# Variants of a minibinder against a MarR-type protein

The target was a bacterial HTH marR-type domain-containing protein.

Target sequence: MSPNEAEFVDRLGLFFELLGATRTMGRVYGWLLICEPPQQSLTQLADALSVSKASISTVARQLLDGGMVERLPSPNRQHLYRVTPGGFTSVLETQLSLMRLGIEPAEFALSVLGDDRAEQRRRVEDFRDFCEFCTRDYRDQLMRMWTEYRSAKTAGPTKAAKEAGSTKSARRRQS

Starting binder: SNGFNRMMAFILSVTAVLVAKNKFDKGGKITDKEKKVLRAAYDVIEDRRDKFKKYDADLDKEVVKAAEENMEIVEEILKAN

Predicted structure:
């Protein structure tokens, strides 16, 4: 790991900590973004980051369960980990889509709560509406904004000139 | 519980504010469902901001400022609607 790579890993560790995760989780994810080869064992991660294998194992499981990394088969029964294809965009889309699983339990509750349970029914309806919003309106809007951002970024200078600079302002707001 | 869940809740909350702000700036109507999401997002962002003020007082004040800016955006949108 070069000095510049170590600096990136440390900065990403701080970023994750600021967002509510652990610094070690951010350092593991940061290294997995830039390491060669892209797949790493727990031992390789522990050595690269100078962290106990126990800590790496805990963090890797959390990242795996959250969908940020995936596990790959290995000839030596050694588990290998790499960043899930699609990065944070894929993780966010997956998390939002999982909210769909809340709709059916909420509808069951509404089928059994009588009209004398108005406060409980209202709270369940709010929960269901949130689940529906997350899986459709919000997710679609976020993905559309991301697609528009990426399209403007890959279009090159000719498109940026035709659009009179508005695309540059949108990029700054998203980063 | 685990830090991944806290981080993801914060990220989802900030992105919900981003999506709503984009729609609001284009003159779009913020629906009642969107308002409920924004109120929930506000609470998540406020909780994270408060924890930084207490736990990591020496950390970059720019992160606390960014959280408060998102909270102000939610207040503006909810007040206008």
């Amino acid at each position: 790991m070069s000095p510049n790579e170590a600096e990136f890993v440390d900065r990403l560790g701080l970023f994750f900590e600021l967002l509510g995760a652990t610094r070690t989780m951010g350092r593991v994810y940061g290294w997995l973004l830039i390491c060669e080869p892209p797949q790493q064992s727990l031992t390789q991660l522990a050595d690269a980051l100078s962290v106990s294998k126990a800590s790496i194992s805990t963090v890797a499981r959390q990242l795996l369960d959250g969908g940020m990394v995936e596990r790959l088969p290995s000839p030596n029964r050694q588990h290998l980990y790499r960043v899930t294809p699609g990065g944070f965009t894929s993780v966010l889309e997956t998390q939002l889509s999982l909210m769909r699983l809340g709709i059916e339990p909420a509808e069951f509750a509404l089928s059994v709560l009588g009209d004398d349970r108005a406060e409980q029914r209202r709270r369940v309806e709010d929960f269901r509406d949130f689940c529906e919003f997350c899986t459709r309106d919000y997710r679609d809007q976020l993905m559309r904004m991301w697609t528009e951002y990426r399209s403007a970024k890959t279009a090159g200078p000719t498109k940026a000139a035709k659009e009179a600079g508005s695309t540059k302002s949108a990029r700054r707001r998203q980063s | 519980s685990n830090g991944f869940n806290r981080m993801m809740a914060f990220i989802l909350s900030v992105t919900a504010v981003l999506v709503a702000k984009n729609k609001f700036d284009k003159g779009g109507k913020i629906t009642d469902k969107e308002k409920k999401v924004l109120r929930a997002a506000y609470d998540v962002i406020e909780d994270r901001r408060d924890k930084f003020k207490k736990y990591d007082a020496d950390l970059d004040k720019e992160v606390v400022k960014a959280a408060e800016e998102n909270m102000e955006i939610v207040e503006e949108i909810l007040k206008a609607n």

All structures and changes in binding were computed, with none measured at the bench.

## The helical patches around target Tyr138 and Phe133

The first variant combined T15L and F52A. Binder Thr15 had hydrogen-bonded to target Tyr138 and touched Leu142, while binder Phe52 had rested on target Leu18. Predicted target engagement was comparable to that of the start, which remained the reference, the best design so far. Leu15 traded the hydrogen bond for contact with target Leu92, which binder Ile11 lost, and Ala52 left the interface. The new hydrophobic contact may have offset the losses.

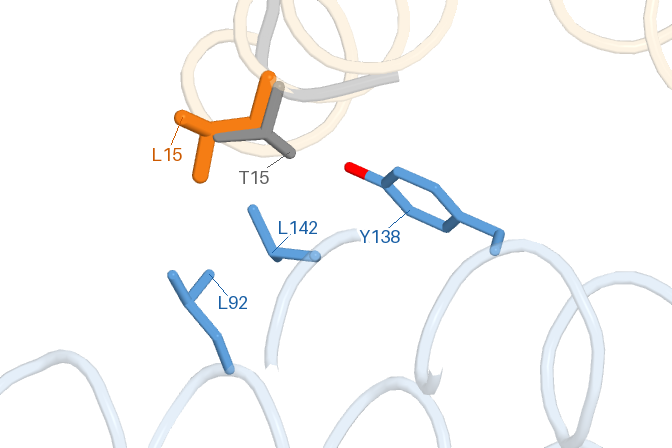
T15L beside target Leu92, Tyr138 and Leu142, with the old side chain gray, the new one orange and target residues blue. Dashes in these pictures mark polar contacts in a single prediction; the text follows the consensus of the predictions, so the two can differ.

Next came K33I and F52V, where binder Lys33 had lain against target Asp129 and Phe52 against target Leu18. With these edits, the target was expected to be held more tightly, and this became the reference. Ile33 kept Asp129 and added Phe133, Val52 still reached Leu18, and binder Arg48 gained target Leu19. A branched hydrocarbon beside an aromatic ring plausibly helped, although neither edit was tested alone.

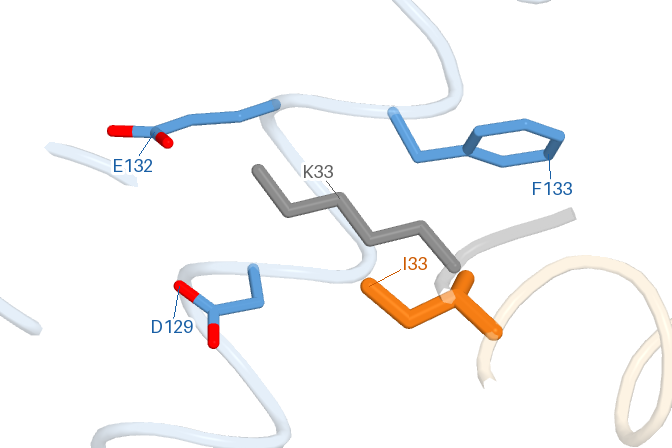
K33I beside target Asp129, Glu132 and Phe133.

M7I and T15W changed binder Met7, which sat among target Phe16, Leu19, Ala21 and Met68, and Thr15, the partner of target Tyr138. Once edited, the binder was predicted to bind far more loosely, and both edits were dropped. No reliable bound arrangement emerged, so crowding by the large tryptophan or the branched isoleucine was only a guess.

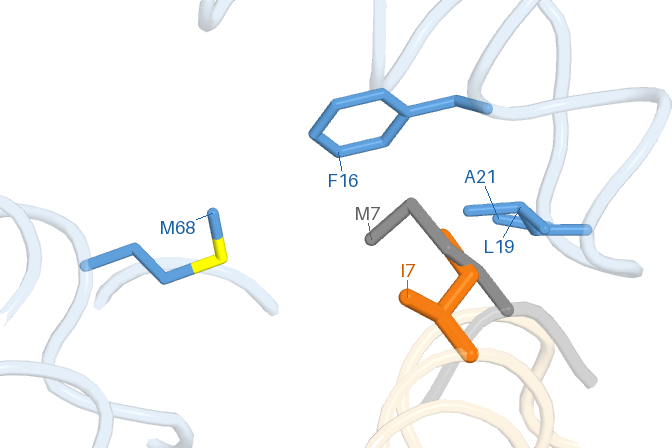
M7I beside target Phe16, Leu19, Ala21 and Met68.

R6H and I33Y replaced binder Arg6, which hydrogen-bonded to the backbone of target Gly20, and Ile33, which touched target Asp129 and Phe133. This binder was a weaker predicted hit than the reference. His6 stayed against Gly20 without the bond, while Tyr33 bonded to the backbone of Asp129, Phe130 and Phe133. Either the lost bond outweighed these additions or the tyrosine fitted less comfortably than its contacts suggested, though the pairing left this open.

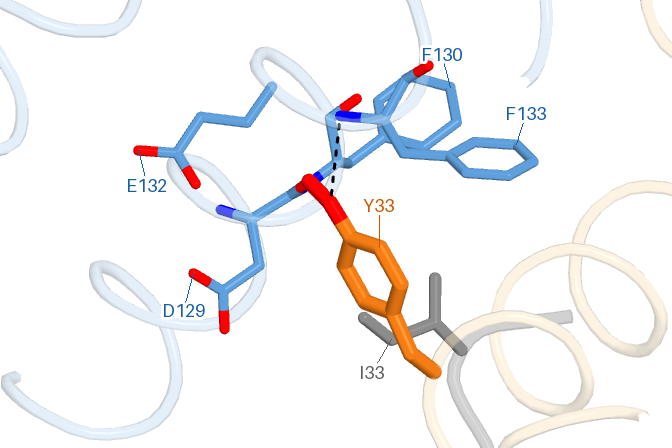
I33Y beside target Asp129, Phe130 and Phe133.

## Target Leu18 and the rim of the interface

S1E and D60Y altered binder Ser1, which grazed target Gln62, and Asp60, which lay against target Leu18. Modelled engagement was about level with the reference, so neither was kept. Neither new side chain found a lasting partner, which may explain the result, although binder Met8 picked up target Val91.

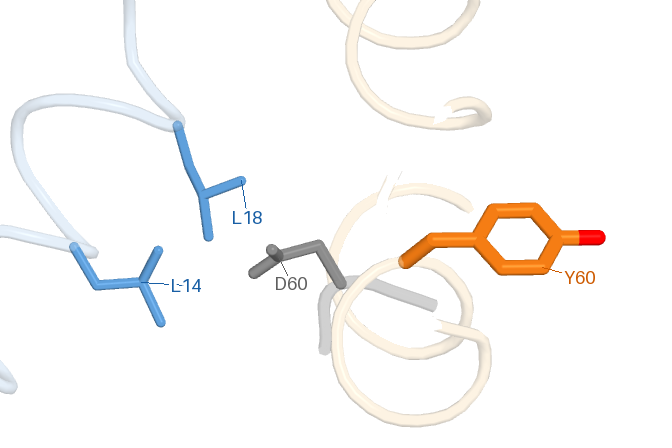
D60Y near target Leu14 and Leu18.

V17L and E69K involved binder Val17 and Glu69, neither in steady contact with the target. Were they adopted, the target would be held about equally tightly, according to the prediction. Both positions stayed out of the interface, and binder Met8 again gained target Val91 without evident benefit. The reference stood.

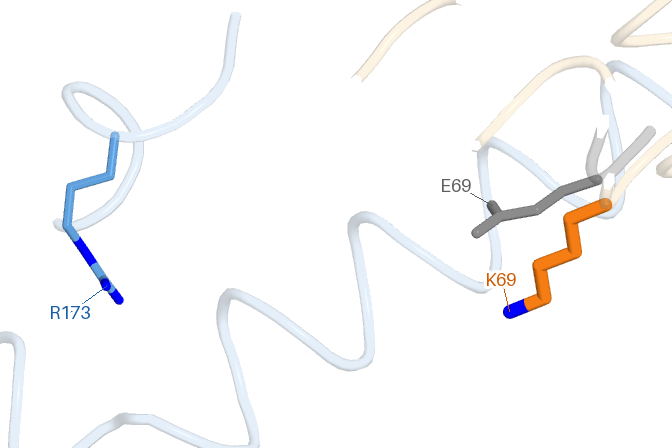
E69K shown with target Arg173.

D60S and V63F changed Asp60 and Val63 on the binder's third helix, both touching target Leu18. With both in place, the binder was predicted to bind far more tightly, and it became the reference. Ser60 only brushed Leu18, Phe63 lay against it, and binder Met8 gained target Val91. Less charge and more hydrophobic surface around a leucine was a plausible reason. Losing the charge alone seemed insufficient, since the D60Y variant had also removed it.

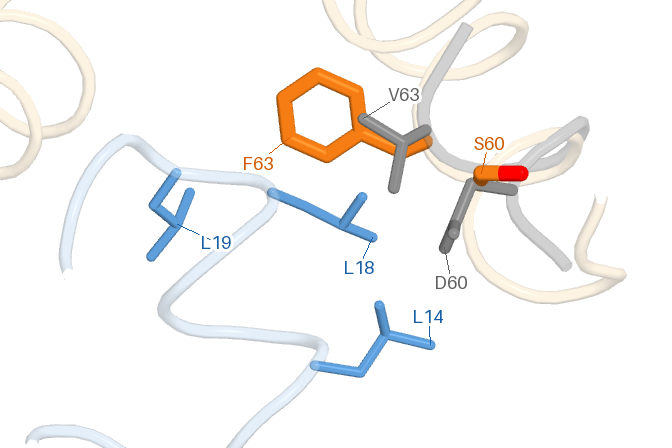
V63F and D60S beside target Leu14, Leu18 and Leu19.

R6N and Y55I replaced binder Arg6, bonded to the backbone of target Gly20, and Tyr55, which hydrogen-bonded to target Glu17 and touched Leu18. The result was a comparable predicted hit, and the reference stayed. Asn6 still touched Gly20 and Ile55 skimmed Leu18, but neither hydrogen bond survived. These bonds apparently contributed little, as often happens where water competes for the same groups. That also made Tyr33 the likelier culprit in the R6H and I33Y variant.

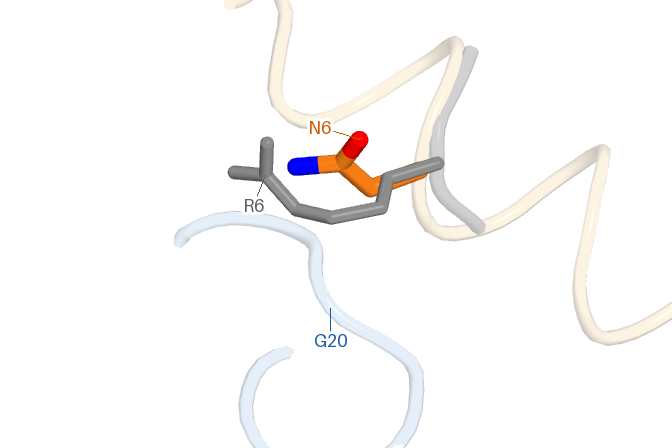
R6N beside target Gly20.

## Along the binder's first helix

L12F came with T15A. Binder Leu12 had touched target Leu92 and Leu96, and Thr15 had met target Tyr138 and Leu142. Computed engagement was similar to that of the reference, which was retained. Phe12 added target Gln95, Ala15 kept Leu142 without the Tyr138 bond, and binder Met7 reached target Phe88. The threonine hydroxyl again looked dispensable, at least with extra packing nearby.

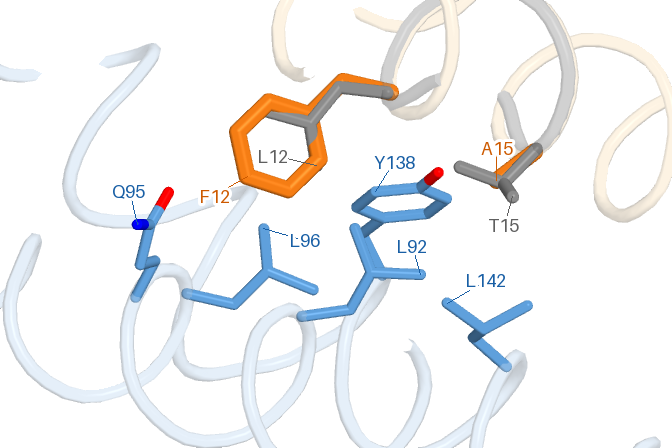
L12F and T15A beside target Leu92, Gln95, Leu96, Tyr138 and Leu142.

A16G and K36T shortened binder Ala16, which sat against target Tyr138, and Lys36, which formed a salt bridge with target Asp126. The target was expected to be held about as tightly, and the edits were not carried forward. Gly16 kept only its backbone bond to Tyr138, and the salt bridge vanished. Binder Ile11 also lost target Leu19, and binder Val37 lost target Phe133. The contacts did not explain why these losses cost so little.

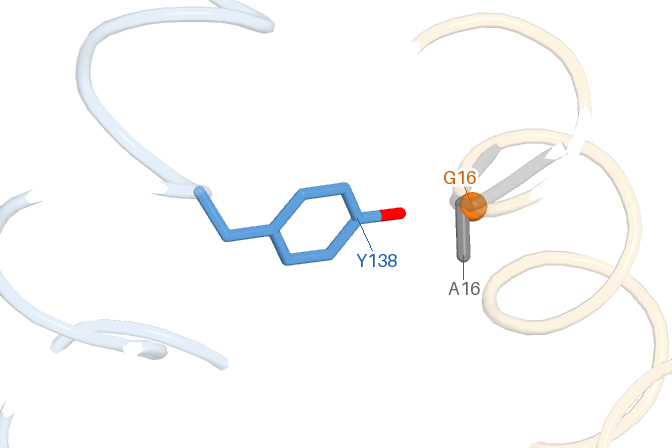
A16G beside target Tyr138.

M7I was then paired with A16W. Binder Met7 had touched target Phe16, Leu19 and Ala21, and Ala16 had touched target Tyr138. So edited, the binder was predicted to bind more loosely and was set aside. Ile7 kept the same neighbours, Trp16 added target Phe133 and binder Leu12 settled against Tyr138, but binder Ile11 and Ile33 lost target Leu19 and Asp129, respectively. The bulky indole may have shifted the helices, though branching at position 7 could also have been responsible.

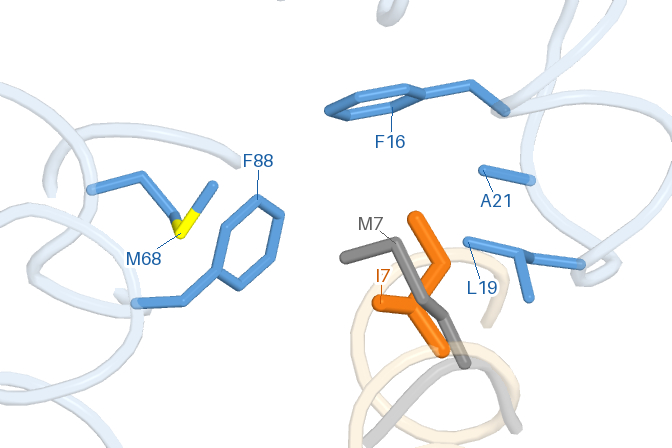
M7I beside target Phe16, Leu19, Ala21, Met68 and Phe88.

M7F and R48H changed the same methionine along with binder Arg48, which hydrogen-bonded to the backbone of target Leu18 and leaned on Gly20. This binder was a far weaker predicted hit than the reference. Phe7 added target Met68 and Phe88, plus a backbone bond to Leu19, and His48 also moved to Leu19. A rigid ring may have strained a pocket suited to flexible methionine, or histidine may have been too short to replace arginine.

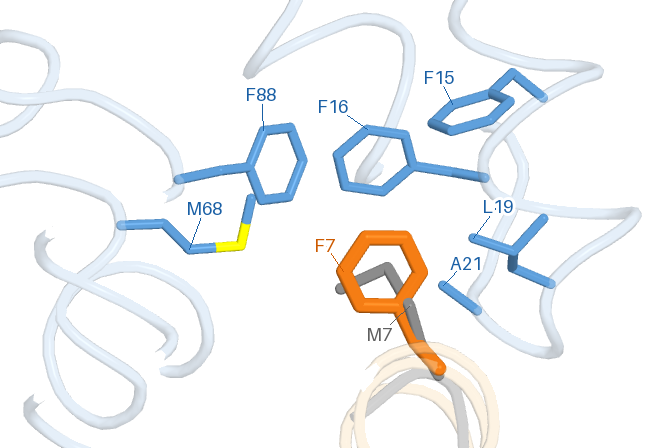
M7F among target Phe16, Leu19, Ala21, Met68 and Phe88.

T15Y and Y55Q replaced binder Thr15 and Tyr55, hydrogen-bonded to target Tyr138 and Glu17, respectively. Predicted engagement was reduced relative to the reference. Tyr15 touched Tyr138 and Leu142 without the bond, Gln55 only grazed target Leu18, and binder Leu59 lost target Leu14. Because earlier variants had tolerated losing either bond, aromatic bulk at 15 or a less hydrophobic residue at 55 seemed the likelier cause.

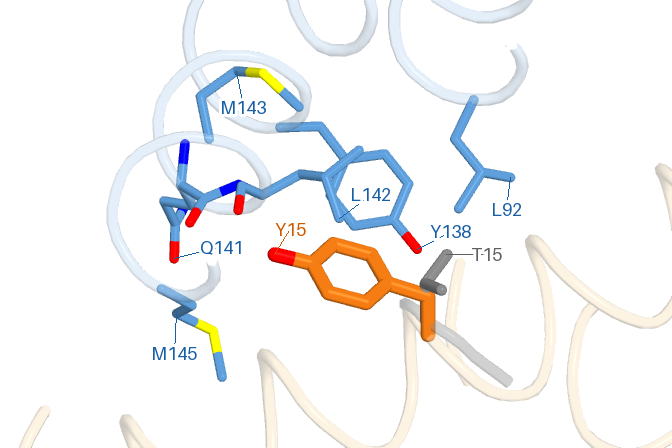
T15Y beside target Leu92, Tyr138 and Leu142.

## The target's Gly20 loop and the surrounding helices

R6K and R48K swapped lysine for binder Arg6 and Arg48, which bonded to the target backbone at Gly20 and Leu18. Were they adopted, the target would be held more weakly in the model, so the reference stood. Both bonds disappeared, with Lys6 still touching Gly20 and Lys48 resting on Leu19. Charge was conserved, which pointed to arginine's reach and hydrogen-bonding geometry. The tolerance of Asn6 made position 48 the stronger suspect.

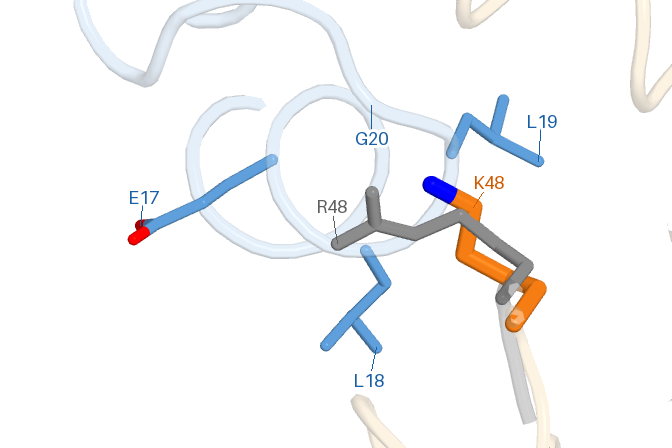
R48K beside target Glu17, Leu18, Leu19 and Gly20.

E34D and F63V trimmed binder Glu34, which touched target Phe133, and Phe63, which covered target Leu18. Once edited, the binder was predicted to bind much as before, leaving the reference unchanged. Both new residues made only glancing contact. Binder Arg48 lost its hold on Leu18 and Gly20, Ile33 lost target Asp129, and Tyr55 gained target Leu14. This argued against crediting Phe63 alone for the earlier large gain, and suggested that Arg48's backbone bond was not essential.

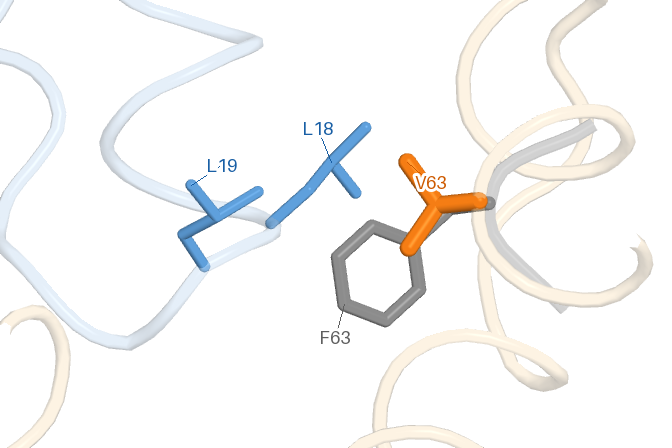
F63V beside target Leu18 and Leu19.

N22W and R48K altered binder Asn22, which touched target Met145, and Arg48, at target Leu18 and Gly20. The variant was a weaker predicted hit than the reference. Trp22 spread across target Gln141, Arg144 and Met145 and bonded to Glu148, which also formed a salt bridge with binder Lys26. Binder Lys48 and Met7 bonded to the backbone of target Leu19, and a backbone bond to target Tyr138 passed from binder Leu12 to Thr15. Every variant lacking Arg48 had fared worse, suggesting a preference for arginine, though none isolated it.

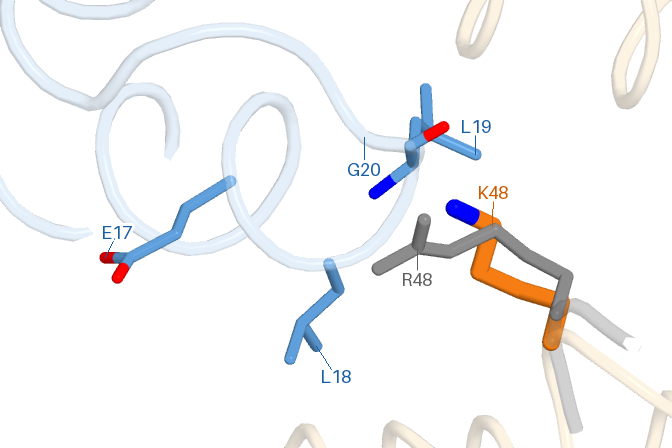
R48K with target Glu17, Leu18, Leu19 and Gly20.

M7L and E34F replaced binder Met7, beside target Phe16, Leu19 and Ala21, and Glu34, beside target Phe133. Computed engagement was comparable to the reference, and neither was kept. Both new residues retained those partners, while binder Leu12 and Thr15 gained packing against target Tyr138. Leucine, neither aromatic nor branched next to the backbone, may have mimicked methionine better than phenylalanine or isoleucine did.

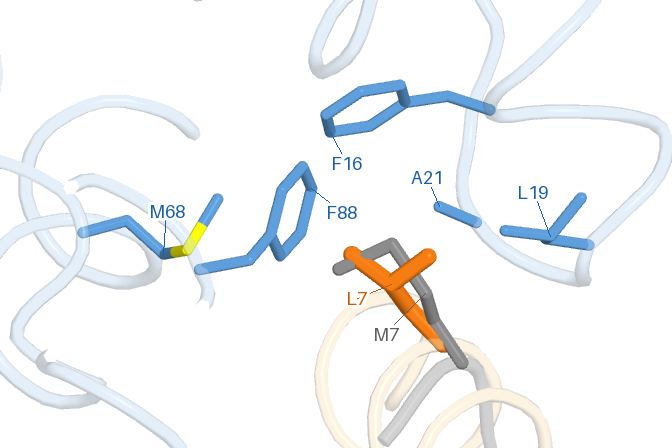
M7L among target Phe16, Leu19, Ala21, Met68 and Phe88.

L12F and T15L revisited binder Leu12, on target Leu92 and Leu96, and Thr15, on target Tyr138 and Leu142. The target was expected to be held equally tightly, so the reference stayed. Phe12 exchanged Leu96 for Gln95, and Leu15 gave up the Tyr138 bond while reaching Leu92. The exchanges seemed roughly to cancel.

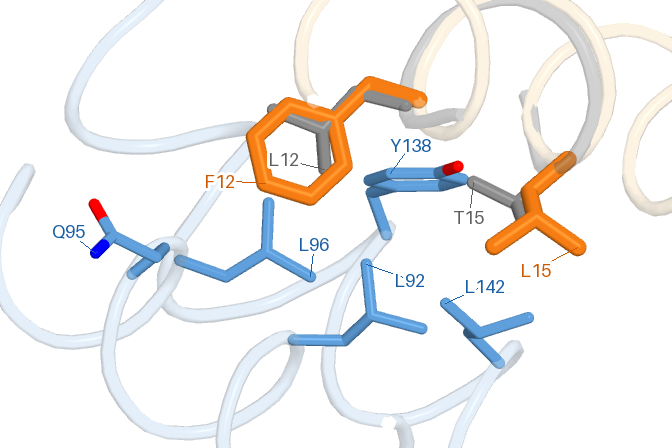
L12F and T15L beside target Leu92, Gln95, Leu96, Tyr138 and Leu142.

## The whole interface

The best design carried K33I, F52V, D60S and V63F. It was predicted to bind far better than the start, with a confidently modelled interface.

Final binder: SNGFNRMMAFILSVTAVLVAKNKFDKGGKITDIEKKVLRAAYDVIEDRRDKVKKYDADLSKEFVKAAEENMEIVEEILKAN

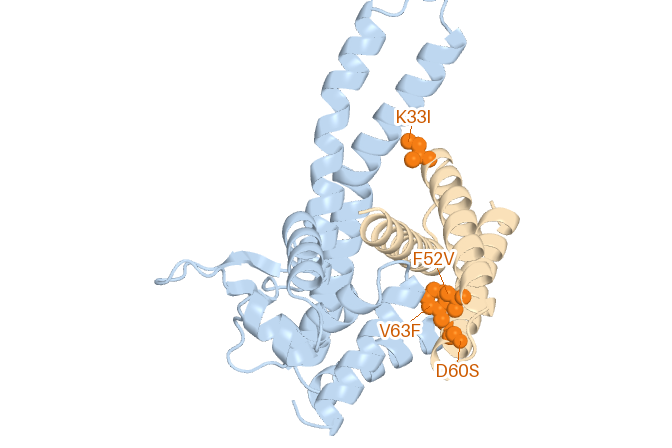
The final complex, with the target pale blue, the binder pale orange and side chains that differ from the start as orange spheres.

The predictions favored a largely hydrophobic face on the binder's first helix. Phe4 met target Met25 and Met68, while Met7, Phe10 and Ile11 gathered around target Leu19. Binder Met8 and Leu12 covered target Val91, Leu92 and Leu96, and binder Thr15, Ala16 and Val19 lined the target stretch from Tyr138 to Met145. Methionine or leucine suited position 7, leucine or phenylalanine position 12, threonine, alanine or leucine position 15, and a small residue position 16.

Elsewhere on the binder, they favored isoleucine at 33 against target Phe133 and arginine at 48 beside the target's Gly20 loop. Target Leu18 was best surrounded by binder Val52, Tyr55, Leu59 and a hydrophobic residue at 63, with a small, neutral serine at 60.

The predictions counted against variants with large aromatics at 15 or 16, isoleucine or phenylalanine at 7, tyrosine at 33, or a replacement for Arg48, although each warning came from paired edits. Several of those variants gained contacts while losing predicted affinity, so a side chain's fit appeared to matter more than how much of the target it touched.